User: My target is a STAS/SEC14 domain-containing protein from Pontiella: MYHIHENPDHLLVEFRRDFDYPMIQTIIHHETTMLEYPATNDIWLIGTHHADIRLGELESMVQEFQCRCPKDATRTKTAVVCDQGLTQAVIELWMAEAQKRVAFEMRMFKTLEEAEGWLGVAVAEVA

The starting design is an antibody Fv: VH: QVQLVQSGAEVKKPGESLKISCKGSGYTFTNNGIGWVRQKPGKGLEWVGIIFPKKGYTRYSPSFQGLVTFSADKSSSTAYLQWSSLQASDTAIYYCARLMLGDNRNAFDVWGQGTTVTVSS VL: QSVLTQPPSASGTPGQRVTISCSGGSSNIGSNDVNWYQQLPATAPKLLIYNNDERPSGVSDRFSGSKSGTSASLAISGLQSVDEADYFCAAKDETDIQILFGGGTKLTVL

Predicted structure:
């Protein structure tokens, strides 16, 4: 379904299929219970996968993320990588509401490379 | 080659302060969390908490919240555990251990040799 | 406060298979992978098994791990006198994001 990669300077949430609200709940729970979560940036790599999210579920998604957001003195960044038009629209609605309620910064990108650039992740040059 | 080397044994009296150290080598120190684990004489392992040196983020076991302080010096690749006022019940061996990187790994793959702390009047 | 439950002792003779159990709850073993540590007398703990059943480089394939529901098990096949040690299970707990250890099992090789 998904995989969370623990990199030295960020968490990478790789989506491996189309997703629904229960999958989002599972991902939020998994990520927010990690020891380092409150102090690390993350990338949600949705790619071209489709969202099966109902309009009424968007508010629940915002509330769940808000309730699990720790009290934290460290500002973090969340990048969402999505290159599928309908999914992008759904996630943009979610991000617009969530940004009003959480302290960390969120942005959407079409490519992983753009998201990595925003987080300031160093990319090792292949020899 | 990856090593954690801890400071030497300490003998203290109740009420004294103490700061013990854990120096990492053979890897990029800021890539990994450093956990602290207590073992009282003849007893099992207890998680004290963890520090993530890159940003200095700390997480304490509920049983140790407010009793100890973690810190790290990135320039010397050293993590510290300190008490402001030792109690006799703090007598134990204290290990530092490196948290593994990777998915769902809450495991400590490299351990220091331990620092014996004895607190008695 | 919560600890993972292990039998305080276990024993076997050379060549036998011994299992050590570790019992927890839904917020720890039920939701998270289990790790195992070996502590030889007067030494620091050493990682033996991680992610329920994975062995670090240099750990004998005589050691194996498994997890089912809220319980985990460490198995030692072909028991040897050098296996005499304390064994601890560990898992993350999600009630108060922390690492829990089991109470430890002292293995005696008869």
């Amino acid at each position: 379904m998904y995989h969370i990669h623990e990199n030295p300077d960020h968490l990478l949430v790789e989506f491996r299929r189309d997703f629904d609200y229960p999958m989002i709940q599972t991902i939020i729970h998994h990520e927010t219970t990690m020891l380092e979560y409150p102090a690390t940036n993350d990338i949600w790599l949705i790619g071209t996968h489709h969202a099966d999210i109902r309009l009424g579920e968007l508010e629940s998604m915002v509330q769940e993320f808000q309730c699990r957001c720790p009290k934290d003195a460290t500002r973090t960044k969340t990048a969402v990588v999505c290159d599928q038009g309908l999914t992008q629209a759904v996630i943009e609605l979610w991000m617009a509401e969530a940004q009003k309620r959480v302290a960390f910064e969120m942005r959407m990108f079409k490519t992983l490379e753009e998201a990595e650039g925003w987080l300031g992740v160093a990319v090792a040059e292949v020899a | 080659q990856v090593q954690l080397v801890q400071s030497g044994a300490e003998v203290k009296k109740p009420g004294e302060s103490l700061k013990i150290s854990c120096k990492g080598s053979g890897y990029t120190f800021t890539n990994n969390g450093i956990g602290w684990v207590r073992q009282k004489p003849g007893k099992g392992l207890e998680w004290v908490g963890i520090i993530f040196p890159k940003k200095g983020y700390t997480r304490y076991s509920p049983s140790f919240q407010g009793l100890v302080t973690f810190s790290a010096d990135k320039s010397s690749s050293t993590a510290y555990l300190q008490w402001s006022s030792l109690q006799a019940s703090d007598t134990a061996i204290y290990y530092c251990a490196r948290l593994m990187l990777g998915d769902n790994r809450n495991a400590f793959d490299v351990w220091g040799q331990g620092t014996t702390v004895t607190v008695s009047s | 406060q919560s600890v993972l439950t292990q039998p305080p002792s276990a024993s076997g003779t050379p060549g036998q298979r011994v299992t050590i159990s570790c019992s927890g709850g839904s917020s720890n073993i039920g939701s998270n992978d289990v790790n195992w540590y070996q502590q030889l007398p007067a030494t620091a703990p050493k990682l033996l098994i991680y992610n329920n059943d994975e062995r670090p480089s240099g750990v004998s394939d005589r050691f194996s791990g498994s997890k089912s529901g809220t319980s985990a098990s460490l198995a030692i096949s072909g028991l040897q006198s050098v296996d005499e040690a304390d064994y601890f299970c560990a898992a993350k707990d999600e009630t108060d994001i922390q690492i829990l250890f089991g109470g430890g099992t002292k293995l005696t090789v008869l």

How does it sit on the target?

Advisor: It centers on target Leu35. Numbering sequentially along the heavy chain (HC) and light chain (LC), that leucine meets HC Trp47, Phe52, Arg59 and Leu99, plus LC Ile97 and Ile99. Around it, HC Tyr57 rests on target Pro38 and Ala39, while both CDR3 loops supply hydrogen bonds. All structures and binding effects here are computed estimates, untested by experiment.

User: Up, down or flat: binding after HC phenylalanine 52 to tyrosine, HC aspartate 103 to glutamine and LC isoleucine 99 to tryptophan?

Advisor: Sharply down, by prediction. HC Phe52 and LC Ile99 originally touch target Leu35, and HC Asp103 hydrogen-bonds to target His3. Larger side chains may crowd the leucine, but this design cannot be placed reliably.

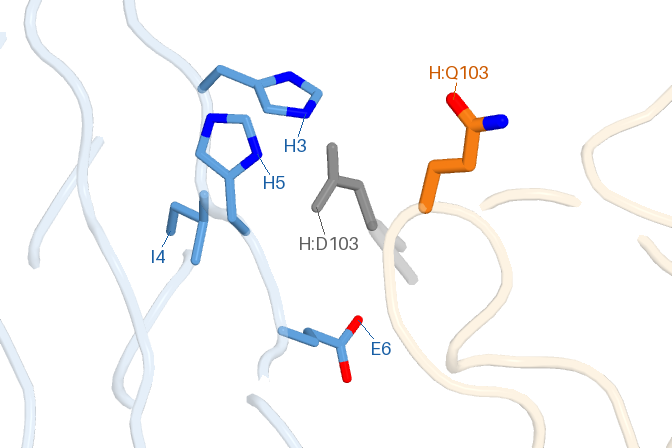
HC aspartate 103 to glutamine, overlaid on the starting pose near target His3 and Glu6, with the old side chain gray, the new orange and target residues blue. These views use one predicted model apiece and draw its polar contacts as dashes; the description keeps to bonds found in a majority of the models.

User: Do HC phenylalanine 52 to leucine, tyrosine 57 to leucine and asparagine 106 to arginine reduce affinity?

Advisor: Yes, predicted affinity falls greatly. The design removes rings covering target Leu35, Glu36, Pro38 and Ala39, and adds a charge where HC Asn106 grazes that leucine. Poorer packing is plausible, though no dependable pose emerges.

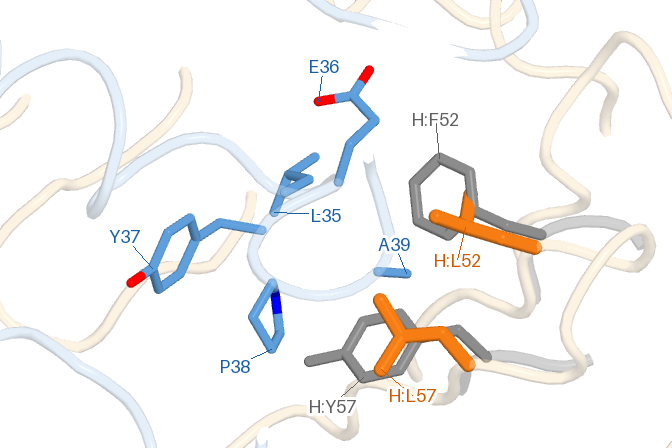
HC tyrosine 57 and phenylalanine 52 to leucine, beside target Leu35 through Ala39.

User: Could HC lysine 54 to leucine, tyrosine 57 to phenylalanine and arginine 59 to tyrosine weaken the interaction?

Advisor: Yes, severe weakening is expected. In the starting design, HC Lys54 skims target Pro8 and Asp9, HC Tyr57 covers target Pro38, and HC Arg59 hydrogen-bonds to target Leu35's backbone. Losing that bond may matter, but the new placement is uncertain.

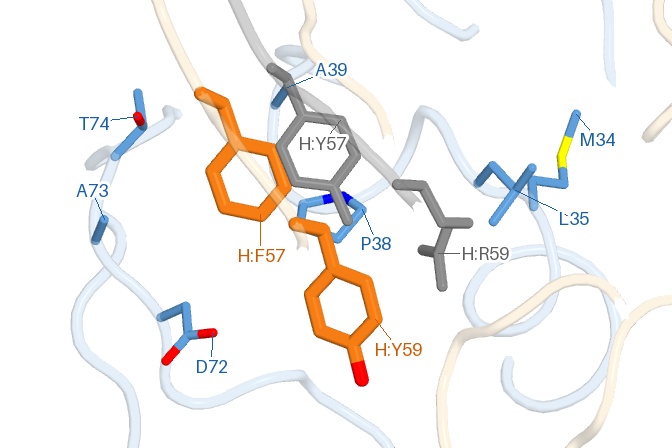
HC tyrosine 57 to phenylalanine and arginine 59 to tyrosine, near target Leu35, Pro38 and Asp72.

User: What happens with HC tyrosine 57 to valine, HC aspartate 103 to leucine and LC glutamate 94 to glutamine?

Advisor: Modeled binding stays about level, so the starting design remains the current lead. HC Val57 loses target Pro38, and LC Gln94 keeps target His29 but loses Thr33. HC Leu103 trades a hydrogen bond for packing against target His3 and His5. New bonds to the target backbone at Glu6 and Tyr37 may offset the losses.

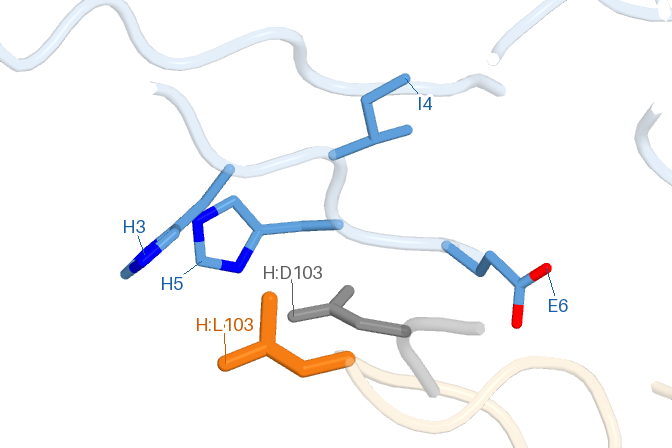
HC aspartate 103 to leucine, beside target His3 and His5.

User: Is it a gain or a loss with HC phenylalanine 29 to tyrosine, lysine 55 to asparagine and aspartate 103 to glutamate, plus LC lysine 92 to tyrosine?

Advisor: A predicted gain, making this the current lead. LC Tyr92 exchanges a bond to target Thr33's backbone for packing against Thr33 and Leu35, a surface that plausibly suits a ring. HC Glu103 adds packing on target His3, HC Asn55 bonds to target Ala39's backbone, and HC Tyr29 makes no lasting contact. The pose shifts, and HC Arg59 swaps its backbone bond for a salt bridge with target Asp72. No single mutation can be credited.

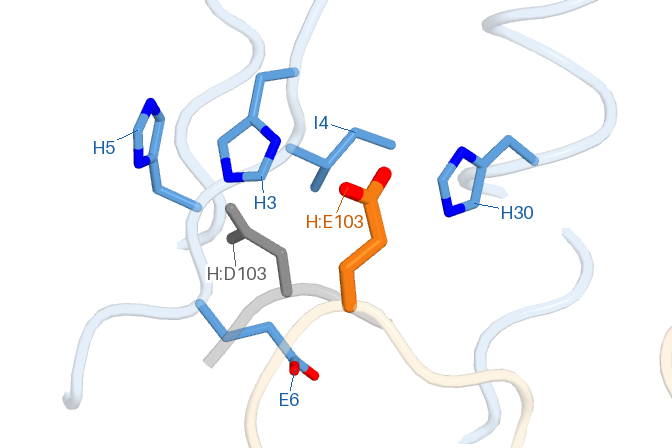
HC aspartate 103 to glutamate, near target His3, Glu6 and His30.

User: Up, down or flat after HC leucine 99 to glutamate, HC glutamate 103 to aspartate and LC tyrosine 92 to lysine?

Advisor: Far down, as modeled. HC Leu99's nonpolar contact with target Leu35 gives way to a negative charge near target Glu6 and Glu36, suggesting repulsion. HC Asp103 keeps target His3 and LC Lys92 bonds to target Thr33, but the pose moves and the bridge to target Asp72 breaks.

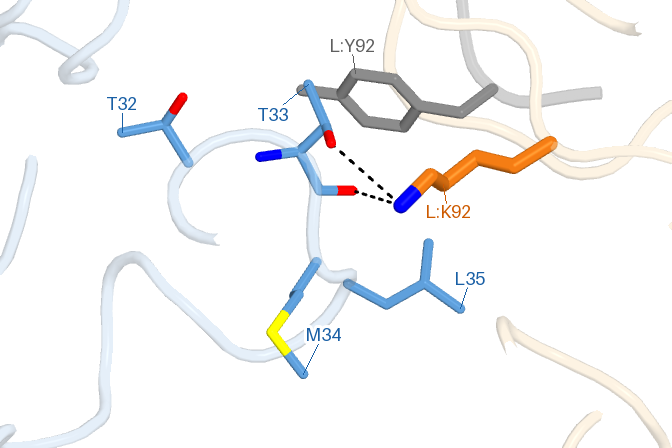
LC tyrosine 92 to lysine, beside target Thr33 and Leu35.

User: Does HC leucine 99 to alanine, with LC serine 31 to asparagine and tyrosine 92 to arginine, reduce affinity?

Advisor: Yes, a large drop is predicted. In the current lead, HC Leu99 and LC Tyr92 press against target Leu35, and LC Ser31's backbone bonds to target His29. Alanine and arginine probably enclose the leucine poorly, though there is no trustworthy pose to check.

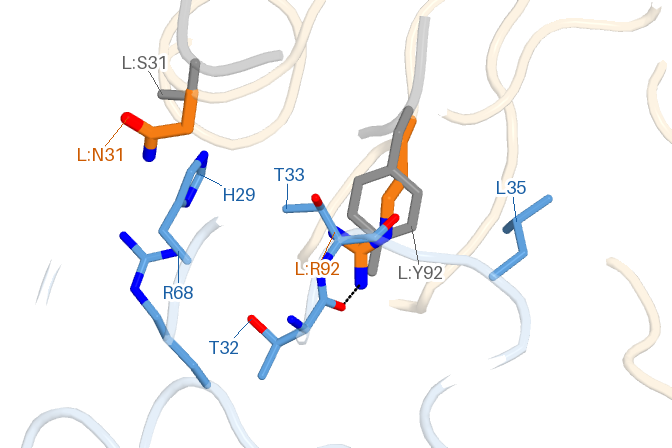
LC tyrosine 92 to arginine and serine 31 to asparagine, near target His29, Thr33 and Leu35.

User: Could HC asparagine 106 to aspartate and LC tyrosine 92 to lysine weaken binding?

Advisor: Yes, it is expected to weaken. In the current lead, HC Asn106 bonds to the target backbone at Thr33 and Leu35. Aspartate loses those bonds, presumably because it lacks the amide's hydrogen donor. LC Lys92 holds target Thr33 but releases Leu35, and the bridge to target Asp72 disappears.

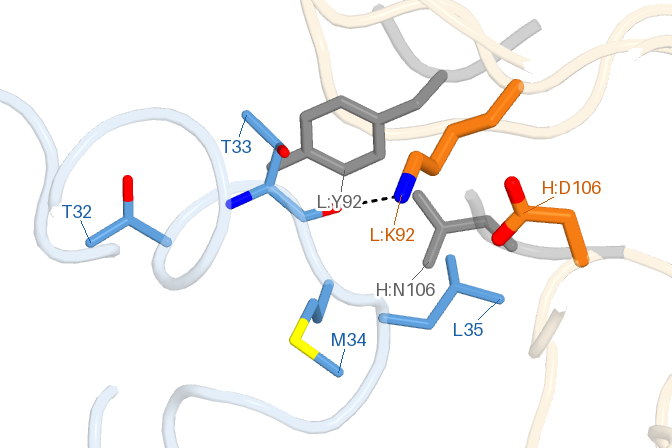
LC tyrosine 92 to lysine and HC asparagine 106 to aspartate, beside target Thr33 and Leu35.

User: Suppose the mutations are HC asparagine 32 to proline, HC asparagine 104 to glycine and LC glycine 30 to glutamate. What happens?

Advisor: Predicted binding increases, and this becomes the current lead. Direct contacts don't explain it: before and after, HC position 104 only brushes target Glu6, and the others make no persistent contact. The effect may be indirect, through loop shape. HC Leu99 gains target Glu36 and LC Asn32 bonds to target Thr33, although other contacts with target Pro8 and Thr40 lapse.

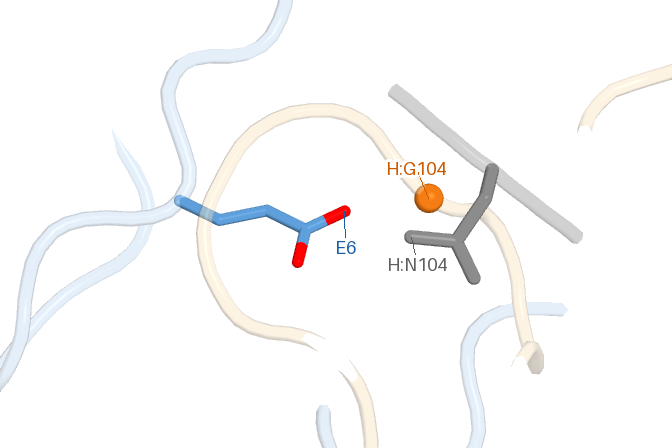
HC asparagine 104 to glycine, near target Glu6.

User: Are HC arginine 105 to proline and LC glutamate 94 to aspartate a gain or a loss?

Advisor: A computed loss. HC Arg105 lies against target His30 and hydrogen-bonds to Thr33, whereas proline, which cannot donate such a bond, touches only target Met34. The shorter LC Asp94 keeps the bond to target His29 and the salt bridge with Arg68, but also leaves Thr33. A looser hold on that threonine may be responsible.

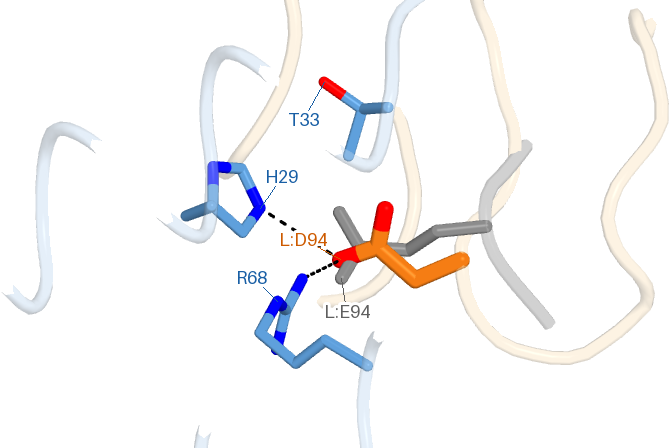
LC glutamate 94 to aspartate, among target His29, Thr33 and Arg68.

User: Up, down or flat after HC phenylalanine 52 to tyrosine, leucine 101 to tyrosine and glycine 102 to isoleucine, plus LC tyrosine 92 to phenylalanine?

Advisor: Steeply down, the predictions say. HC Tyr101 loses packing on target Pro8, and HC Ile102 loses the backbone bond to target Glu6, perhaps because the bulk distorts the loop. HC Tyr52 gains a bond to target Glu36's backbone but leaves Ala39. LC Phe92 preserves the packing on target Thr33 and Leu35.

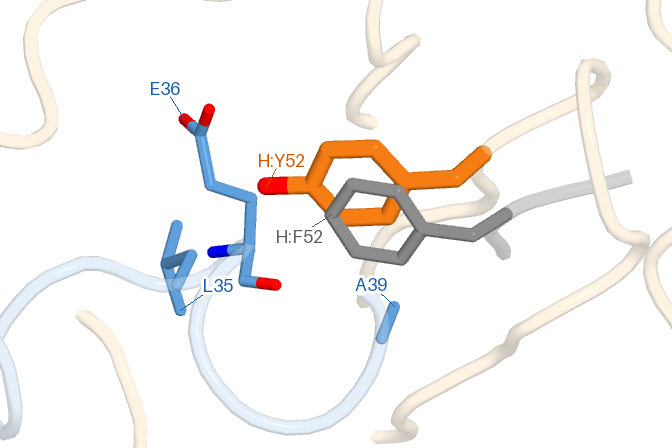
HC phenylalanine 52 to tyrosine, beside target Leu35, Glu36 and Ala39.

User: Do HC glycine 33 to serine, tyrosine 57 to phenylalanine and glycine 102 to serine, plus LC serine 31 to glycine, reduce affinity?

Advisor: Yes, modeled affinity falls. HC Phe57 keeps its packing but lacks the hydroxyl that bonds to target Asp72. HC Ser102 retains the backbone bond to target Glu6, while HC Ser33 and LC Gly31 remain peripheral. HC Arg105 and LC Asn32 both lose bonds to target Thr33, which may contribute.

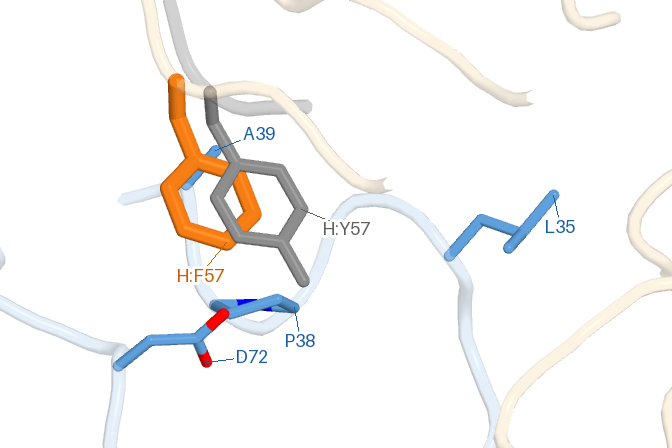
HC tyrosine 57 to phenylalanine, near target Pro38, Ala39 and Asp72.

User: Could HC asparagine 55 to lysine and LC asparagine 32 to threonine weaken the interaction?

Advisor: Unlikely; they are predicted to strengthen it, and this design becomes the current lead. The longer HC Lys55 bonds to the target backbone at Arg75 instead of Ala39, and LC Thr32 packs against target Thr33 instead of hydrogen-bonding. HC Tyr57 gains target Thr74 and HC Arg105 gains target Met34, so broader coverage may help. Lysine's return suggests the asparagine is dispensable, despite arriving in an improved design.

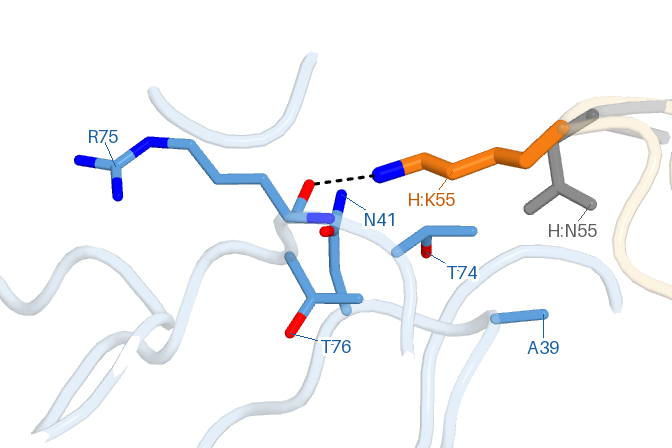
HC asparagine 55 to lysine, near target Ala39 and Arg75.

User: What happens with HC tyrosine 29 to histidine, glutamate 103 to glycine and glycine 104 to glutamate, plus LC tyrosine 92 to histidine?

Advisor: Computed binding decreases greatly. The smaller, more polar LC His92 loses target Leu35, HC Gly103 loses target His3, and HC Arg105 releases target Thr33 and Met34. HC His29 keeps the tyrosine's contact with target Pro8. New backbone bonds from HC positions 103 and 104 to target Glu6 apparently cannot compensate.

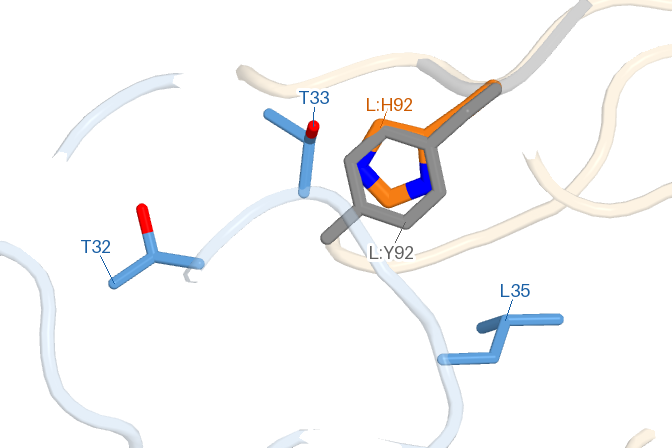
LC tyrosine 92 to histidine, beside target Thr33 and Leu35.

User: Gain or loss for HC tyrosine 57 to histidine, leucine 99 to arginine and leucine 101 to glutamine, plus LC serine 31 to histidine?

Advisor: A large predicted loss. The HC mutations put more polar side chains where the current lead packs against target Pro38, Leu35 and Pro8, respectively; LC Ser31 merely grazes target His29. Disrupted nonpolar packing is a reasonable guess, but the resulting arrangement is unresolved.

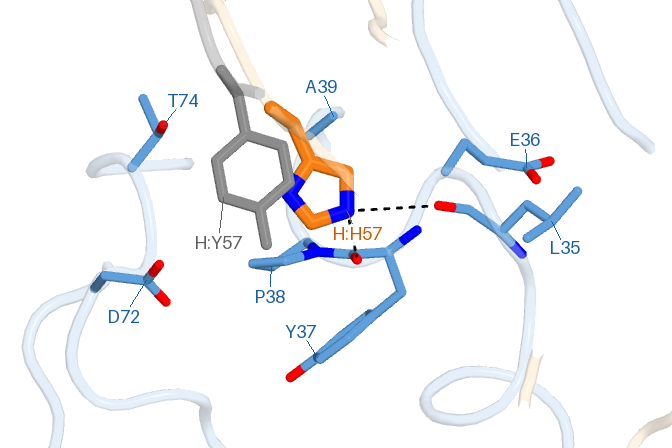
HC tyrosine 57 to histidine, near target Pro38, Ala39, Asp72 and Thr74.

User: Up, down or flat after HC leucine 101 to aspartate, with LC serine 31 to arginine and tyrosine 92 to isoleucine?

Advisor: Down, by prediction. HC Asp101 gives up target Pro8, and LC Ile92 keeps target Leu35 but loses Thr33. LC Arg31 gains packing and a hydrogen bond with target His29, yet approaches target Arg68, which may repel it.

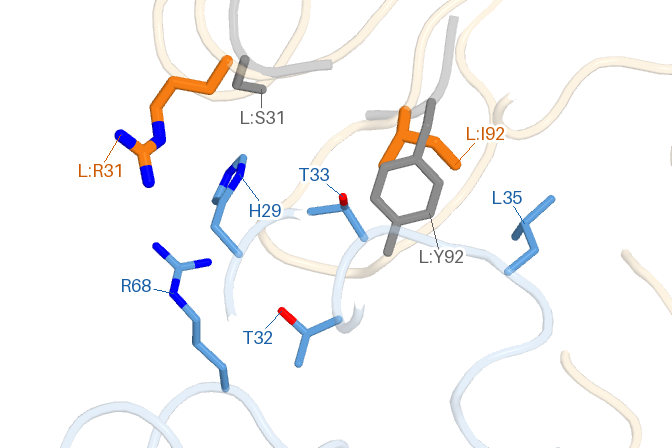
LC tyrosine 92 to isoleucine and serine 31 to arginine, near target His29, Thr33, Leu35 and Arg68.

User: Which design is best overall?

Advisor: The current lead, predicted to bind far better than the start. It carries HC Tyr29, Pro32, Glu103 and Gly104, with LC Glu30, Thr32 and Tyr92: VH: QVQLVQSGAEVKKPGESLKISCKGSGYTYTNPGIGWVRQKPGKGLEWVGIIFPKKGYTRYSPSFQGLVTFSADKSSSTAYLQWSSLQASDTAIYYCARLMLGEGRNAFDVWGQGTTVTVSS VL: QSVLTQPPSASGTPGQRVTISCSGGSSNIESTDVNWYQQLPATAPKLLIYNNDERPSGVSDRFSGSKSGTSASLAISGLQSVDEADYFCAAYDETDIQILFGGGTKLTVL

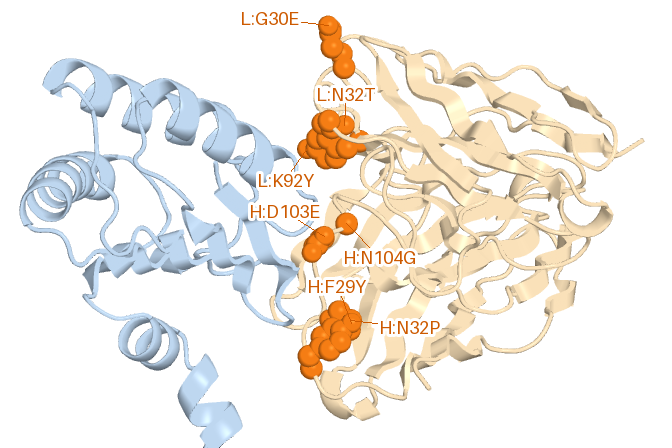
The whole final complex, with the target pale blue, the binder pale orange and side chains differing from the start as orange spheres.

User: What does this target want from a binder?

Advisor: The predictions favor a hydrophobic enclosure for target Leu35, built from HC Trp47, Ile50, Phe52 and Leu99, LC Ile99, and a tyrosine at LC 92 that also covers target Thr33. They favor nonpolar packing on target Pro8 from HC Leu101, and a small residue at HC 102 whose backbone pairs with target Glu6.

Around that core, they favor matched polar groups: HC Asn106's amide for the target backbone, HC Arg105 for target Thr33, HC Tyr57 and Arg59 for target Asp72, HC Lys55 for target Arg75's backbone, and LC Glu94 for target His29 and Arg68.

They disfavor charged or tiny residues at HC 99, an acid at HC 106, positive charge at LC 92 and extra bulk at HC 101 and 102. Because every design combines mutations, each of these preferences is an inference.